# Editing an antibody Fv against an acylphosphatase

A tryptophan flanked by acidic residues marks one helix of the target, an acylphosphatase from Echinimonadaceae. The starting antibody Fv was modelled against this helix and the neighbouring strand and loops. All structures and binding effects here were inferred by computation, and none was observed.

Target: MSQAAFKGYISGLVQGVGFRFHTMQKAQQLYLNGYAENLADGRVCVYAEGEMNHLQNLVDWLEEGPPSAQVSTITVEWQEQIGIEGFDIR

Starting design: VH: EVQLVESGGGLVQPGGSLRLSCAASGFTLISHRMHWVRQAPGKGLEWVASIRPNVGGISYADSVKGRFTISADTSKNTAYLQMNSLRAEDTAVYYCARNPRLIDGTIRRLGPDYWGQGTLVTVSS VL: DIQMTQSPSSLSASVGDRVTITCRASQSLDYIAVAWYQQKPGKAPKLLIYSTDNLQSGVPSRFSGSRSGTDFTLTISSLQPEDFATYYCQQSSSNKPLTFGQGTKVELK

This is the structural model for those sequences.
């Protein structure tokens, strides 16, 4: 299975709703490394790396978000891995 | 070519049941958020239910909760709407619609980009 | 919950007219975005504009979208015979149903 990475930006009512925590939980279930962070403009940024099929599942989940979130728009940019261990909330 | 084909509509009495199908081609249904949207004669669009089979997301409009069940059979690339306890106000054309998937590019918005042609459900004595 | 109130409910116009349709959100939030759909009688809706101001592939450039505060606008710069139809705005969220405006019927004067 091919290795890949993405950086995603999620807009909407996405901060203060457990978004980063649930993203970490989902990424751990999918054996993905990276991080999730709140941006000053109100977006959430997610970086994830690992197996391509698992990354695609994480992207699919991010479009839905946790129950308390309201995802308005999302962008995903595929890139080379940077070599992070574990999945952090930042 | 993306296509969505609804079927299973027809005339049914109040209290009856009907199952609608949405056969998808040109894409893999499991990875897309799918919707049922209905339109009563002469009225606007009303969302009914959504499913994202790959991630298990299911939601219903309040007007249909407990009566309708959305599902998908990924081996047949088909979504379904099981409609029970039908009422006259459920009379509508039922459309199947899909959201685009992020992996095929940058998506700024989560809303339907393709619709089927609809199937008519008439609930009448 | 974010409500979308669309106006007008109908309008009459001539070929070549500039047509403006407005959809108002109940809350002034920077991240709100809308899509616009065209529907002709007996046909399914067709996506015109996504993310407020992005033209869907294959849609003529006479269609455009914009936002000012809580008002989202669809503009047809020069109405063509094929543009007589009903138009809907739509907002979506992960936990809420697709939220459609009530529709605007554009008729030949």
């Amino acid at each position: 299975m091919s290795q890949a990475a993405f950086k995603g930006y999620i807009s909407g009512l996405v901060q203060g709703v457990g978004f980063r925590f649930h993203t970490m939980q989902k990424a751990q279930q999918l054996y993905l490394n990276g991080y999730a962070e709140n941006l000053a403009d109100g977006r959430v940024c997610v970086y994830a790396e690992g197996e391509m099929n698992h990354l695609q599942n994480l992207v699919d989940w991010l479009e839905e978000g946790p129950p308390s979130a309201q995802v308005s728009t999302i962008t995903v940019e595929w890139q080379e891995q940077i070599g992070i261990e574990g999945f952090d909330i930042r | 070519e993306v296509q969505l084909v609804e079927s299973g509509g027809g005339l049914v009495q109040p209290g009856g049941s009907l199952r609608l199908s949405c056969a998808a081609s040109g894409f893999t249904l499991i990875s897309h958020r799918m919707h049922w949207v209905r339109q009563a004669p002469g009225k606007g669009l009303e969302w009914v239910a959504s499913i994202r089979p790959n991630v298990g997301g299911i939601s219903y409009a309040d007007s249909v909760k407990g009566r309708f069940t959305i599902s998908a059979d990924t081996s047949k690339n088909t979504a379904y709407l099981q409609m029970n306890s039908l009422r006259a106000e459920d009379t509508a054309v039922y459309y199947c619609a899909r959201n685009p998937r992020l992996i095929d590019g940058t998506i700024r918005r989560l809303g339907p980009d393709y619709w089927g042609q609809g199937t008519l459900v008439t609930v009448s004595s | 919950d974010i409500q979308m109130t669309q106006s007008p409910s109908s309008l009459s116009a001539s070929v070549g007219d500039r047509v403006t349709i407005t959809c108002r959100a109940s809350q002034s939030l920077d991240y709100i975005a809308v899509a616009w759909y065209q529907q002709k009688p007996g046909k399914a809706p067709k996506l015109l504009i996504y993310s407020t101001d992005n033209l869907q592939s294959g849609v003529p450039s006479r269609f455009s979208g914009s936002r000012s505060g809580t008002d989202f606008t669809l503009t047809i710069s020069s109405l063509q015979p094929e543009d007589f139809a009903t138009y809907y705005c739509q907002q979506s969220s992960s936990n809420k149903p697709l939220t459609f405006g009530q529709g605007t019927k554009v008729e030949l004067k």

HC and LC denote the binder's heavy and light chains, each numbered sequentially. Every step edited the working design, the best so far, and was compared with it.

## Step 1: HC 100

The edit was HC P to F at position 100, a CDR-H3 proline that grazed target E63. Predicted binding was sharply reduced, and no reliable pose emerged. So light a contact explains little, though proline may have shaped the loop.

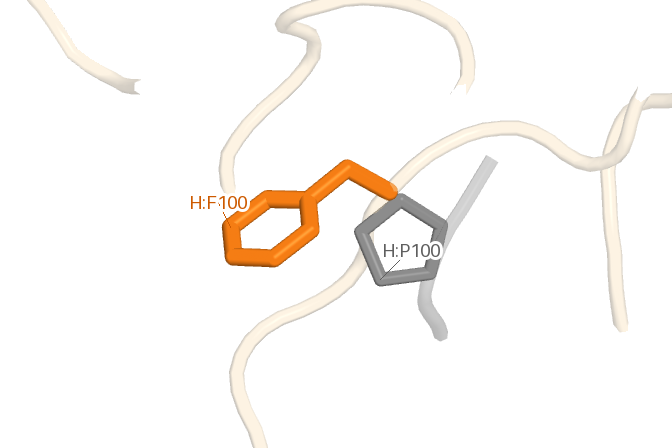
HC P100F laid onto the earlier pose, with no target residue near enough to draw; close-ups show old side chains gray, new ones orange and target residues blue. Only one of the repeated predictions is pictured each time, with dashes for its possible hydrogen bonds; the text goes by what most predictions agree on, which may be fewer bonds.

## Step 2: HC 102 and 106, LC 92

The edits were HC L to K at position 102, HC T to F at 106 and LC S to Y at 92. The leucine lay against target V59, E63, I74 and V76, the threonine against T75, and the serine brushed V71. The variant was far less likely to bind, by the model, and could not be placed confidently. A charge on that mostly hydrophobic patch was one possible cause.

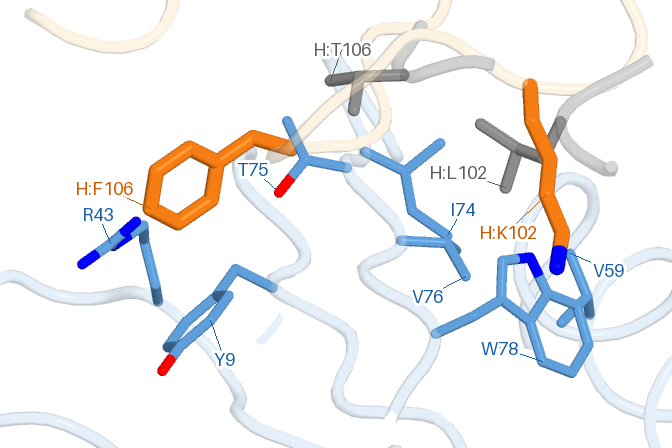
HC L102K and T106F laid onto the earlier pose, near target V59, I74, T75 and V76.

## Step 3: HC 104 and 106, LC 31

This step combined HC D to I at position 104, HC T to S at 106 and LC Y to F at 31. The aspartate had no lasting contact, the threonine touched target T75, and the tyrosine met G12, L13 and S72. Predicted binding was improved, and all three edits entered the working design.

HC I104 nestled among target F6, L55, Q56, V59, V76 and W78, with backbone hydrogen bonds to Q56 and W78. HC S106 only skimmed target V76, while LC F31 kept the tyrosine's contacts and added target S11. HC G105 paired with the target V76 backbone, and HC R108 gained a salt bridge to target E63. Filling a hydrophobic pocket plausibly helped, though no edit was isolated.

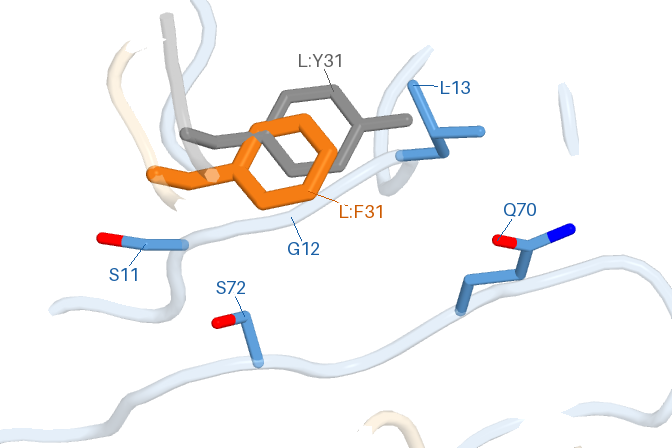
LC Y31F beside target S11, G12, L13 and S72.

## Step 4: HC 55

In CDR-H2, HC V to Y at position 55 replaced a valine resting on target D60, W61 and E64. This was predicted to weaken binding greatly. The tyrosine reached target K26 and the N57 backbone but left E64, and HC N54 lost its hydrogen bond to target D60. The ring probably displaced the loop.

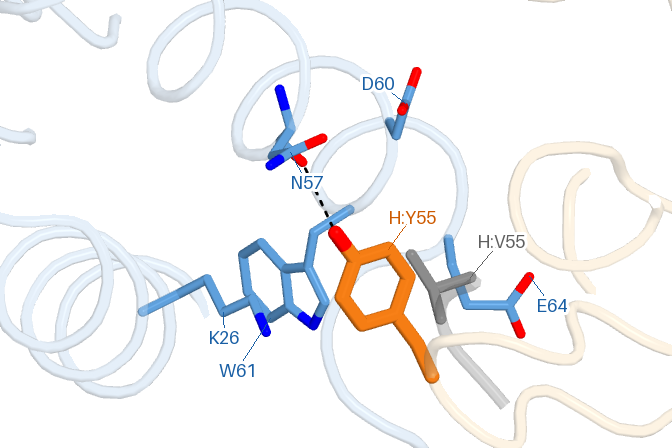
HC V55Y with target K26, N57, D60, W61 and E64.

## Step 5: HC 104

HC I to L at position 104 changed the residue in the pocket beside target F6 and W78. The result was far inferior by the score. Leucine retained target F6, V59 and V76 but lost L55, Q56, W78 and the backbone hydrogen bonds. Since the two side chains are isomers, branching apparently mattered.

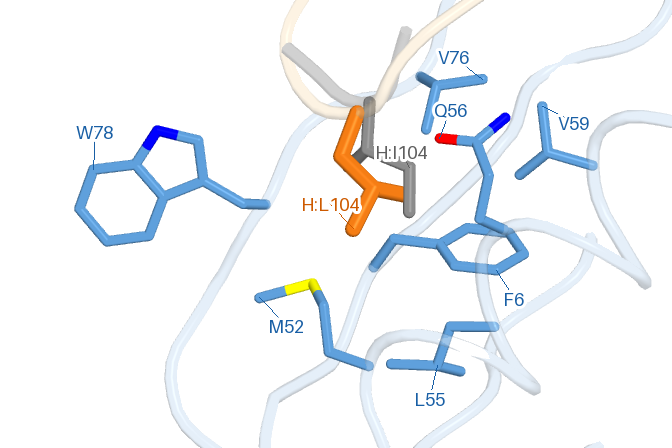
HC I104L among target F6, L55, V59, V76 and W78.

## Step 6: HC 101, 104 and 105

The HC edits were R to Y at position 101, I to L at 104 and G to S at 105. The arginine formed a salt bridge with target D60, the isoleucine filled the pocket, and the glycine paired with target V76. Predicted binding fell steeply. Tyrosine offered target D60 a neutral hydrogen bond, leucine shifted toward M52 and W78, and serine lost the backbone pairing. HC L102 also left target V59 and E63, suggesting a dislodged loop.

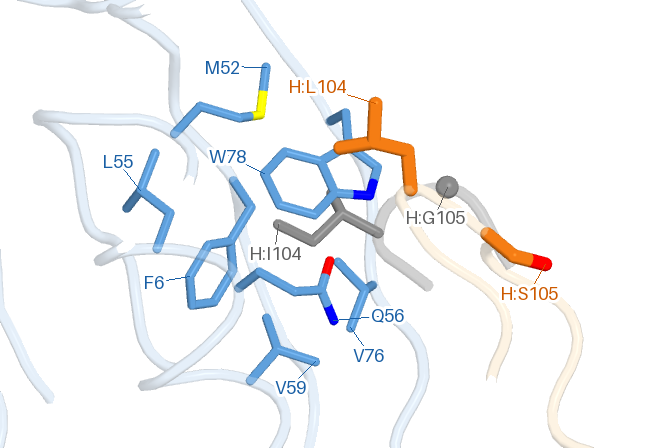
HC I104L and G105S near target M52, Q56, V76 and W78.

## Step 7: HC 33 and 108

HC R to V at position 33 accompanied HC R to N at 108. These arginines formed salt bridges with target E64 and E63, respectively. By the model, binding became much less likely, and no dependable pose was found. Less positive charge facing the acidic helix was a plausible cause, though the edits were not separated.

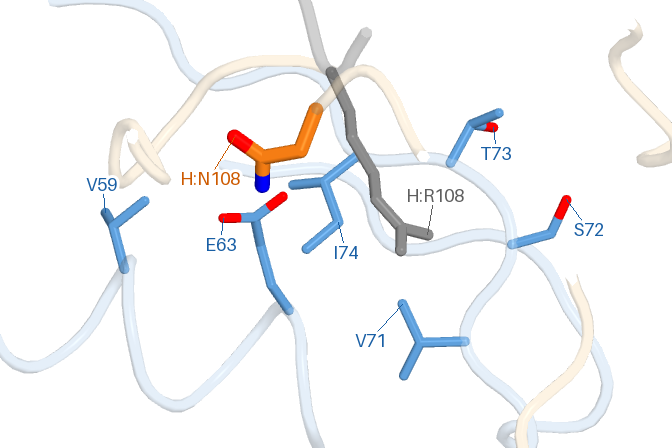
HC R108N laid onto the earlier pose, near target E63, S72 and I74.

## Step 8: LC 92

LC S to R at position 92 altered a CDR-L3 serine in faint contact with target V71 and S72. The edit was predicted to weaken binding. Arginine approached target E63 without forming a salt bridge, and LC S94 stopped resting on target E64. The added bulk may have disturbed the loop.

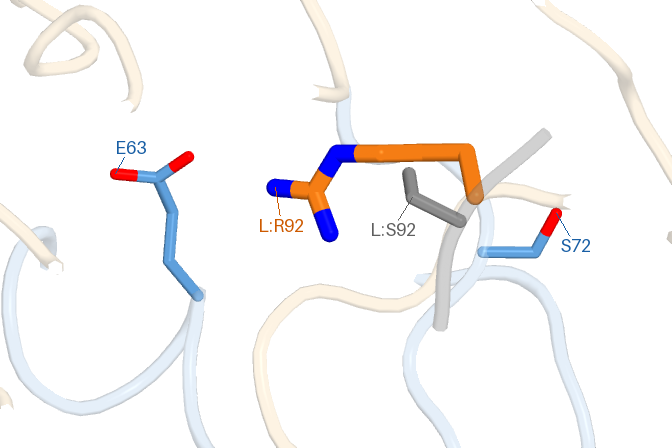
LC S92R near target E63 and S72.

## Step 9: HC 33, LC 31

HC R to N at position 33 was paired with LC F to L at 31. The arginine bridged to target E64, and the phenylalanine covered S11, G12, L13 and S72. Predicted binding was greatly reduced, leaving the pose uncertain. Losing either the charge or the flat ring could have been responsible.

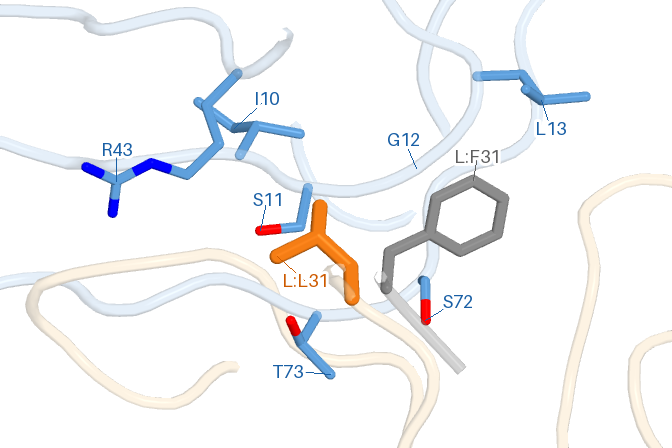
LC F31L laid onto the earlier pose, near target S11, G12, L13 and S72.

## Step 10: HC 102

HC L to R at position 102 replaced the leucine on target V59, E63, I74 and V76. The variant scored far below the working design and had no trustworthy pose. Despite nearby target E63, this patch seemed to need a nonpolar side chain, consistent with step 2.

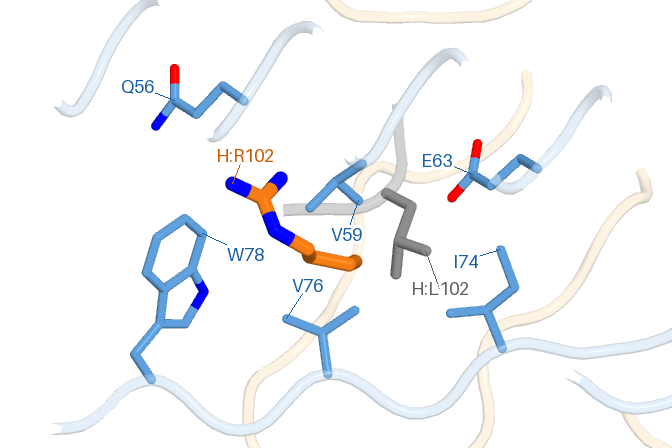
HC L102R among target V59, E63, I74 and V76.

## Step 11: HC 104

The edit was HC I to P at position 104, where isoleucine filled the pocket and hydrogen-bonded through backbone to target Q56 and W78. The model made binding far less likely and settled on no pose. Proline is shorter and lacks a backbone NH, so both packing and hydrogen bonding probably suffered.

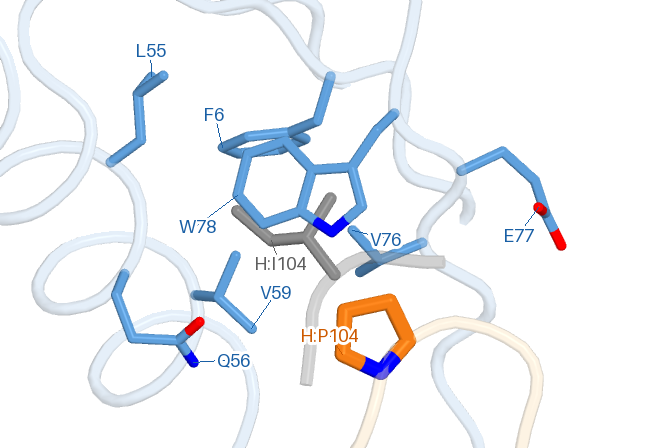
HC I104P near target F6, Q56, V76 and W78.

## Step 12: HC 101

HC R to K at position 101 changed the residue lying on target Q56 and paired with D60. Predicted binding dropped heavily, with no confident placement. Charge alone seemed insufficient, perhaps because lysine lacks arginine's reach and broad hydrogen-bonding group.

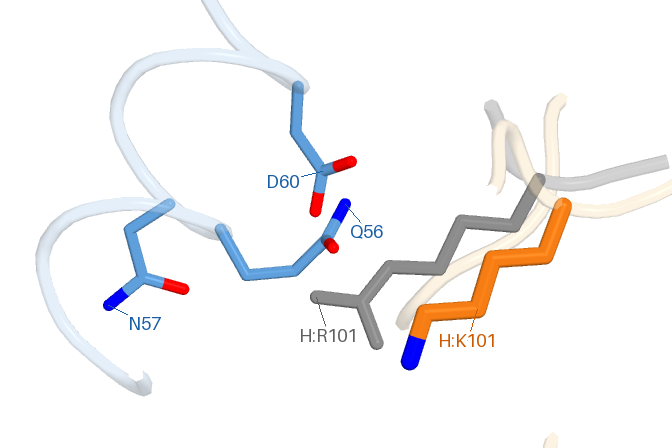
HC R101K beside target Q56, N57 and D60.

## Step 13: HC 33, LC 92

HC R to I at position 33 came with LC S to P at 92. The arginine paired with target E64, and the serine grazed V71 and S72. The pair was predicted to weaken binding severely. Neither new residue held a contact, and HC R52 lost its salt bridge to target D60. Every variant lacking HC R33 fared badly, suggesting it mattered, although each carried another edit.

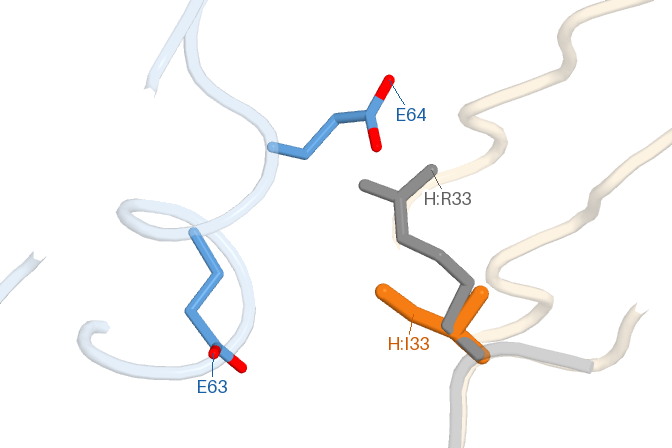
HC R33I near target E63 and E64.

## Step 14: HC 107 and 110

The HC edits were I to A at position 107, which had no stable contact, and L to F at 110, which lay on target T73. Predicted binding was essentially unchanged, and the working design stood. Alanine also stayed clear of the target, while phenylalanine rested on target S72, apparently an even trade.

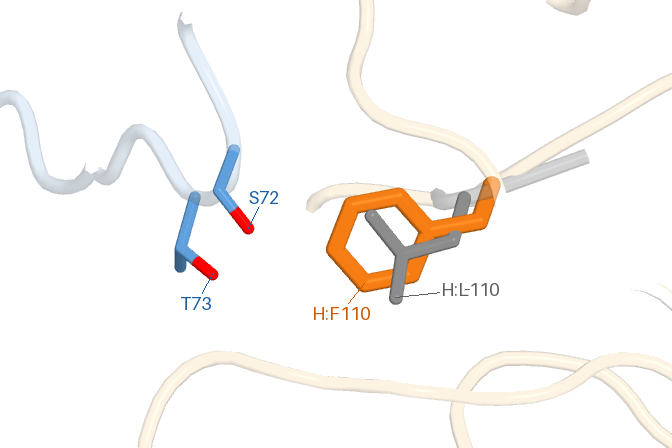
HC L110F beside target S72 and T73.

## Step 15: HC 102 and 106, LC 94

This step made HC L to P at position 102, HC S to D at 106 and LC S to R at 94. The leucine covered the patch around target V59 and I74, HC S106 brushed target V76, and LC S94 hydrogen-bonded to the backbone of target E64, A69 and V71. The variant was much inferior by the score and yielded no credible pose. Lost packing or crowding at LC 94 could each explain this.

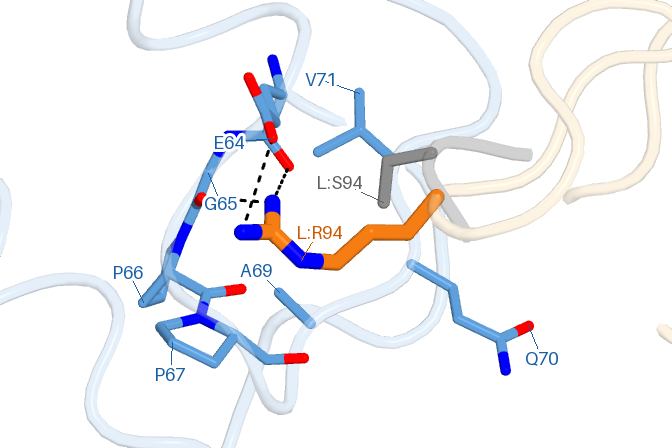
LC S94R near target E64, A69, Q70 and V71.

## Step 16: LC 96

LC K to R at position 96 replaced a lysine with no persistent target contact. The variant was more likely to bind, by the model, and became the working design. Arginine made no lasting contact either, so the contacts did not explain the gain.

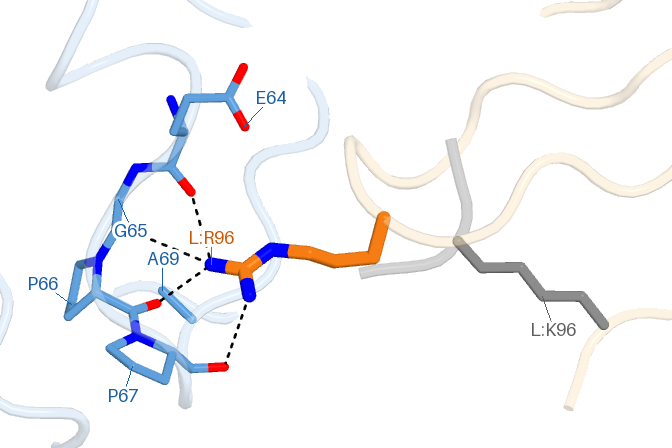
LC K96R with target E64, G65, P66, P67 and A69.

## Step 17: HC 107 and 108

HC I to T at position 107 joined HC R to S at 108. The isoleucine had no regular partner, while the arginine bridged to target E63 and contacted S72 and I74. Together they were predicted to strengthen binding, and both were carried forward.

HC T107 hydrogen-bonded to target T75, and HC S108 paired backbone to backbone with target I74. LC S94 gained hydrogen bonds to the target E64 and V71 backbone. Closer pairing along the strand may have outweighed the lost salt bridge, though neither edit was tested alone.

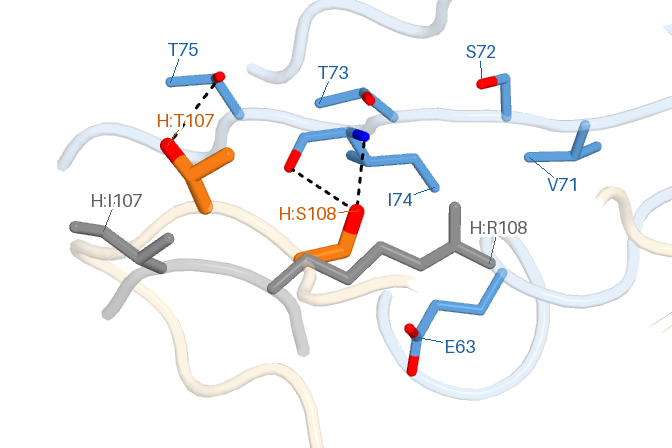
HC I107T and R108S along target S72, T73, I74 and T75.

## Step 18: HC 55, LC 31

HC V to W at position 55 was combined with LC F to I at 31. The valine sat on target D60, W61 and E64, and the phenylalanine on G12, L13 and S72. Predicted binding was reduced. Tryptophan lost target D60, isoleucine kept only G12, and CDR-L3 rearranged its contacts. Poorer fit at either position could have contributed.

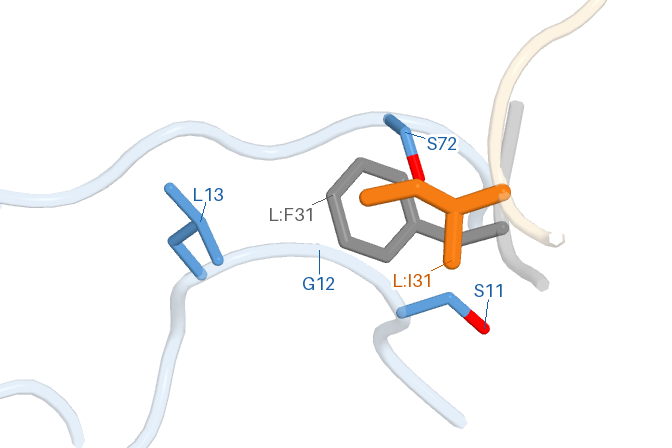
LC F31I beside target S11, G12, L13 and S72.

## What the target wants

The best design came from step 17. It carried HC I104, S106, T107 and S108 with LC F31 and R96, had a confidently modelled interface, and was far superior to the start by the score.

Final design: VH: EVQLVESGGGLVQPGGSLRLSCAASGFTLISHRMHWVRQAPGKGLEWVASIRPNVGGISYADSVKGRFTISADTSKNTAYLQMNSLRAEDTAVYYCARNPRLIIGSTSRLGPDYWGQGTLVTVSS VL: DIQMTQSPSSLSASVGDRVTITCRASQSLDFIAVAWYQQKPGKAPKLLIYSTDNLQSGVPSRFSGSRSGTDFTLTISSLQPEDFATYYCQQSSSNRPLTFGQGTKVELK

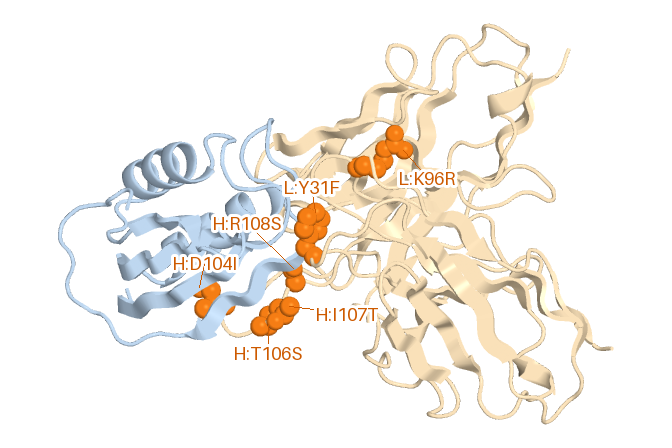
The final complex, with target pale blue, binder pale orange and changed side chains as orange spheres.

The predictions favored arginines at HC 33, 52 and 101 facing target D60, E63 and E64, with a compact valine at HC 55 against target W61. Between helix and strand, they favored leucine at HC 102 and isoleucine at HC 104, the latter reaching target F6 and W78. Small residues at HC 105 to 108 suited hydrogen bonding along target I74 to V76. Favored designs also kept an aromatic ring at LC 31 over target G12 and L13, and serines at LC 92 and 94.

The predictions argued against charge at HC 102, rings at HC 55, arginine at LC 92 and proline at HC 104 or in exchange for HC L102, although that last edit was never isolated. They also argued against replacing HC P100, and against even the conservative swaps to lysine at HC 101 or leucine at HC 104.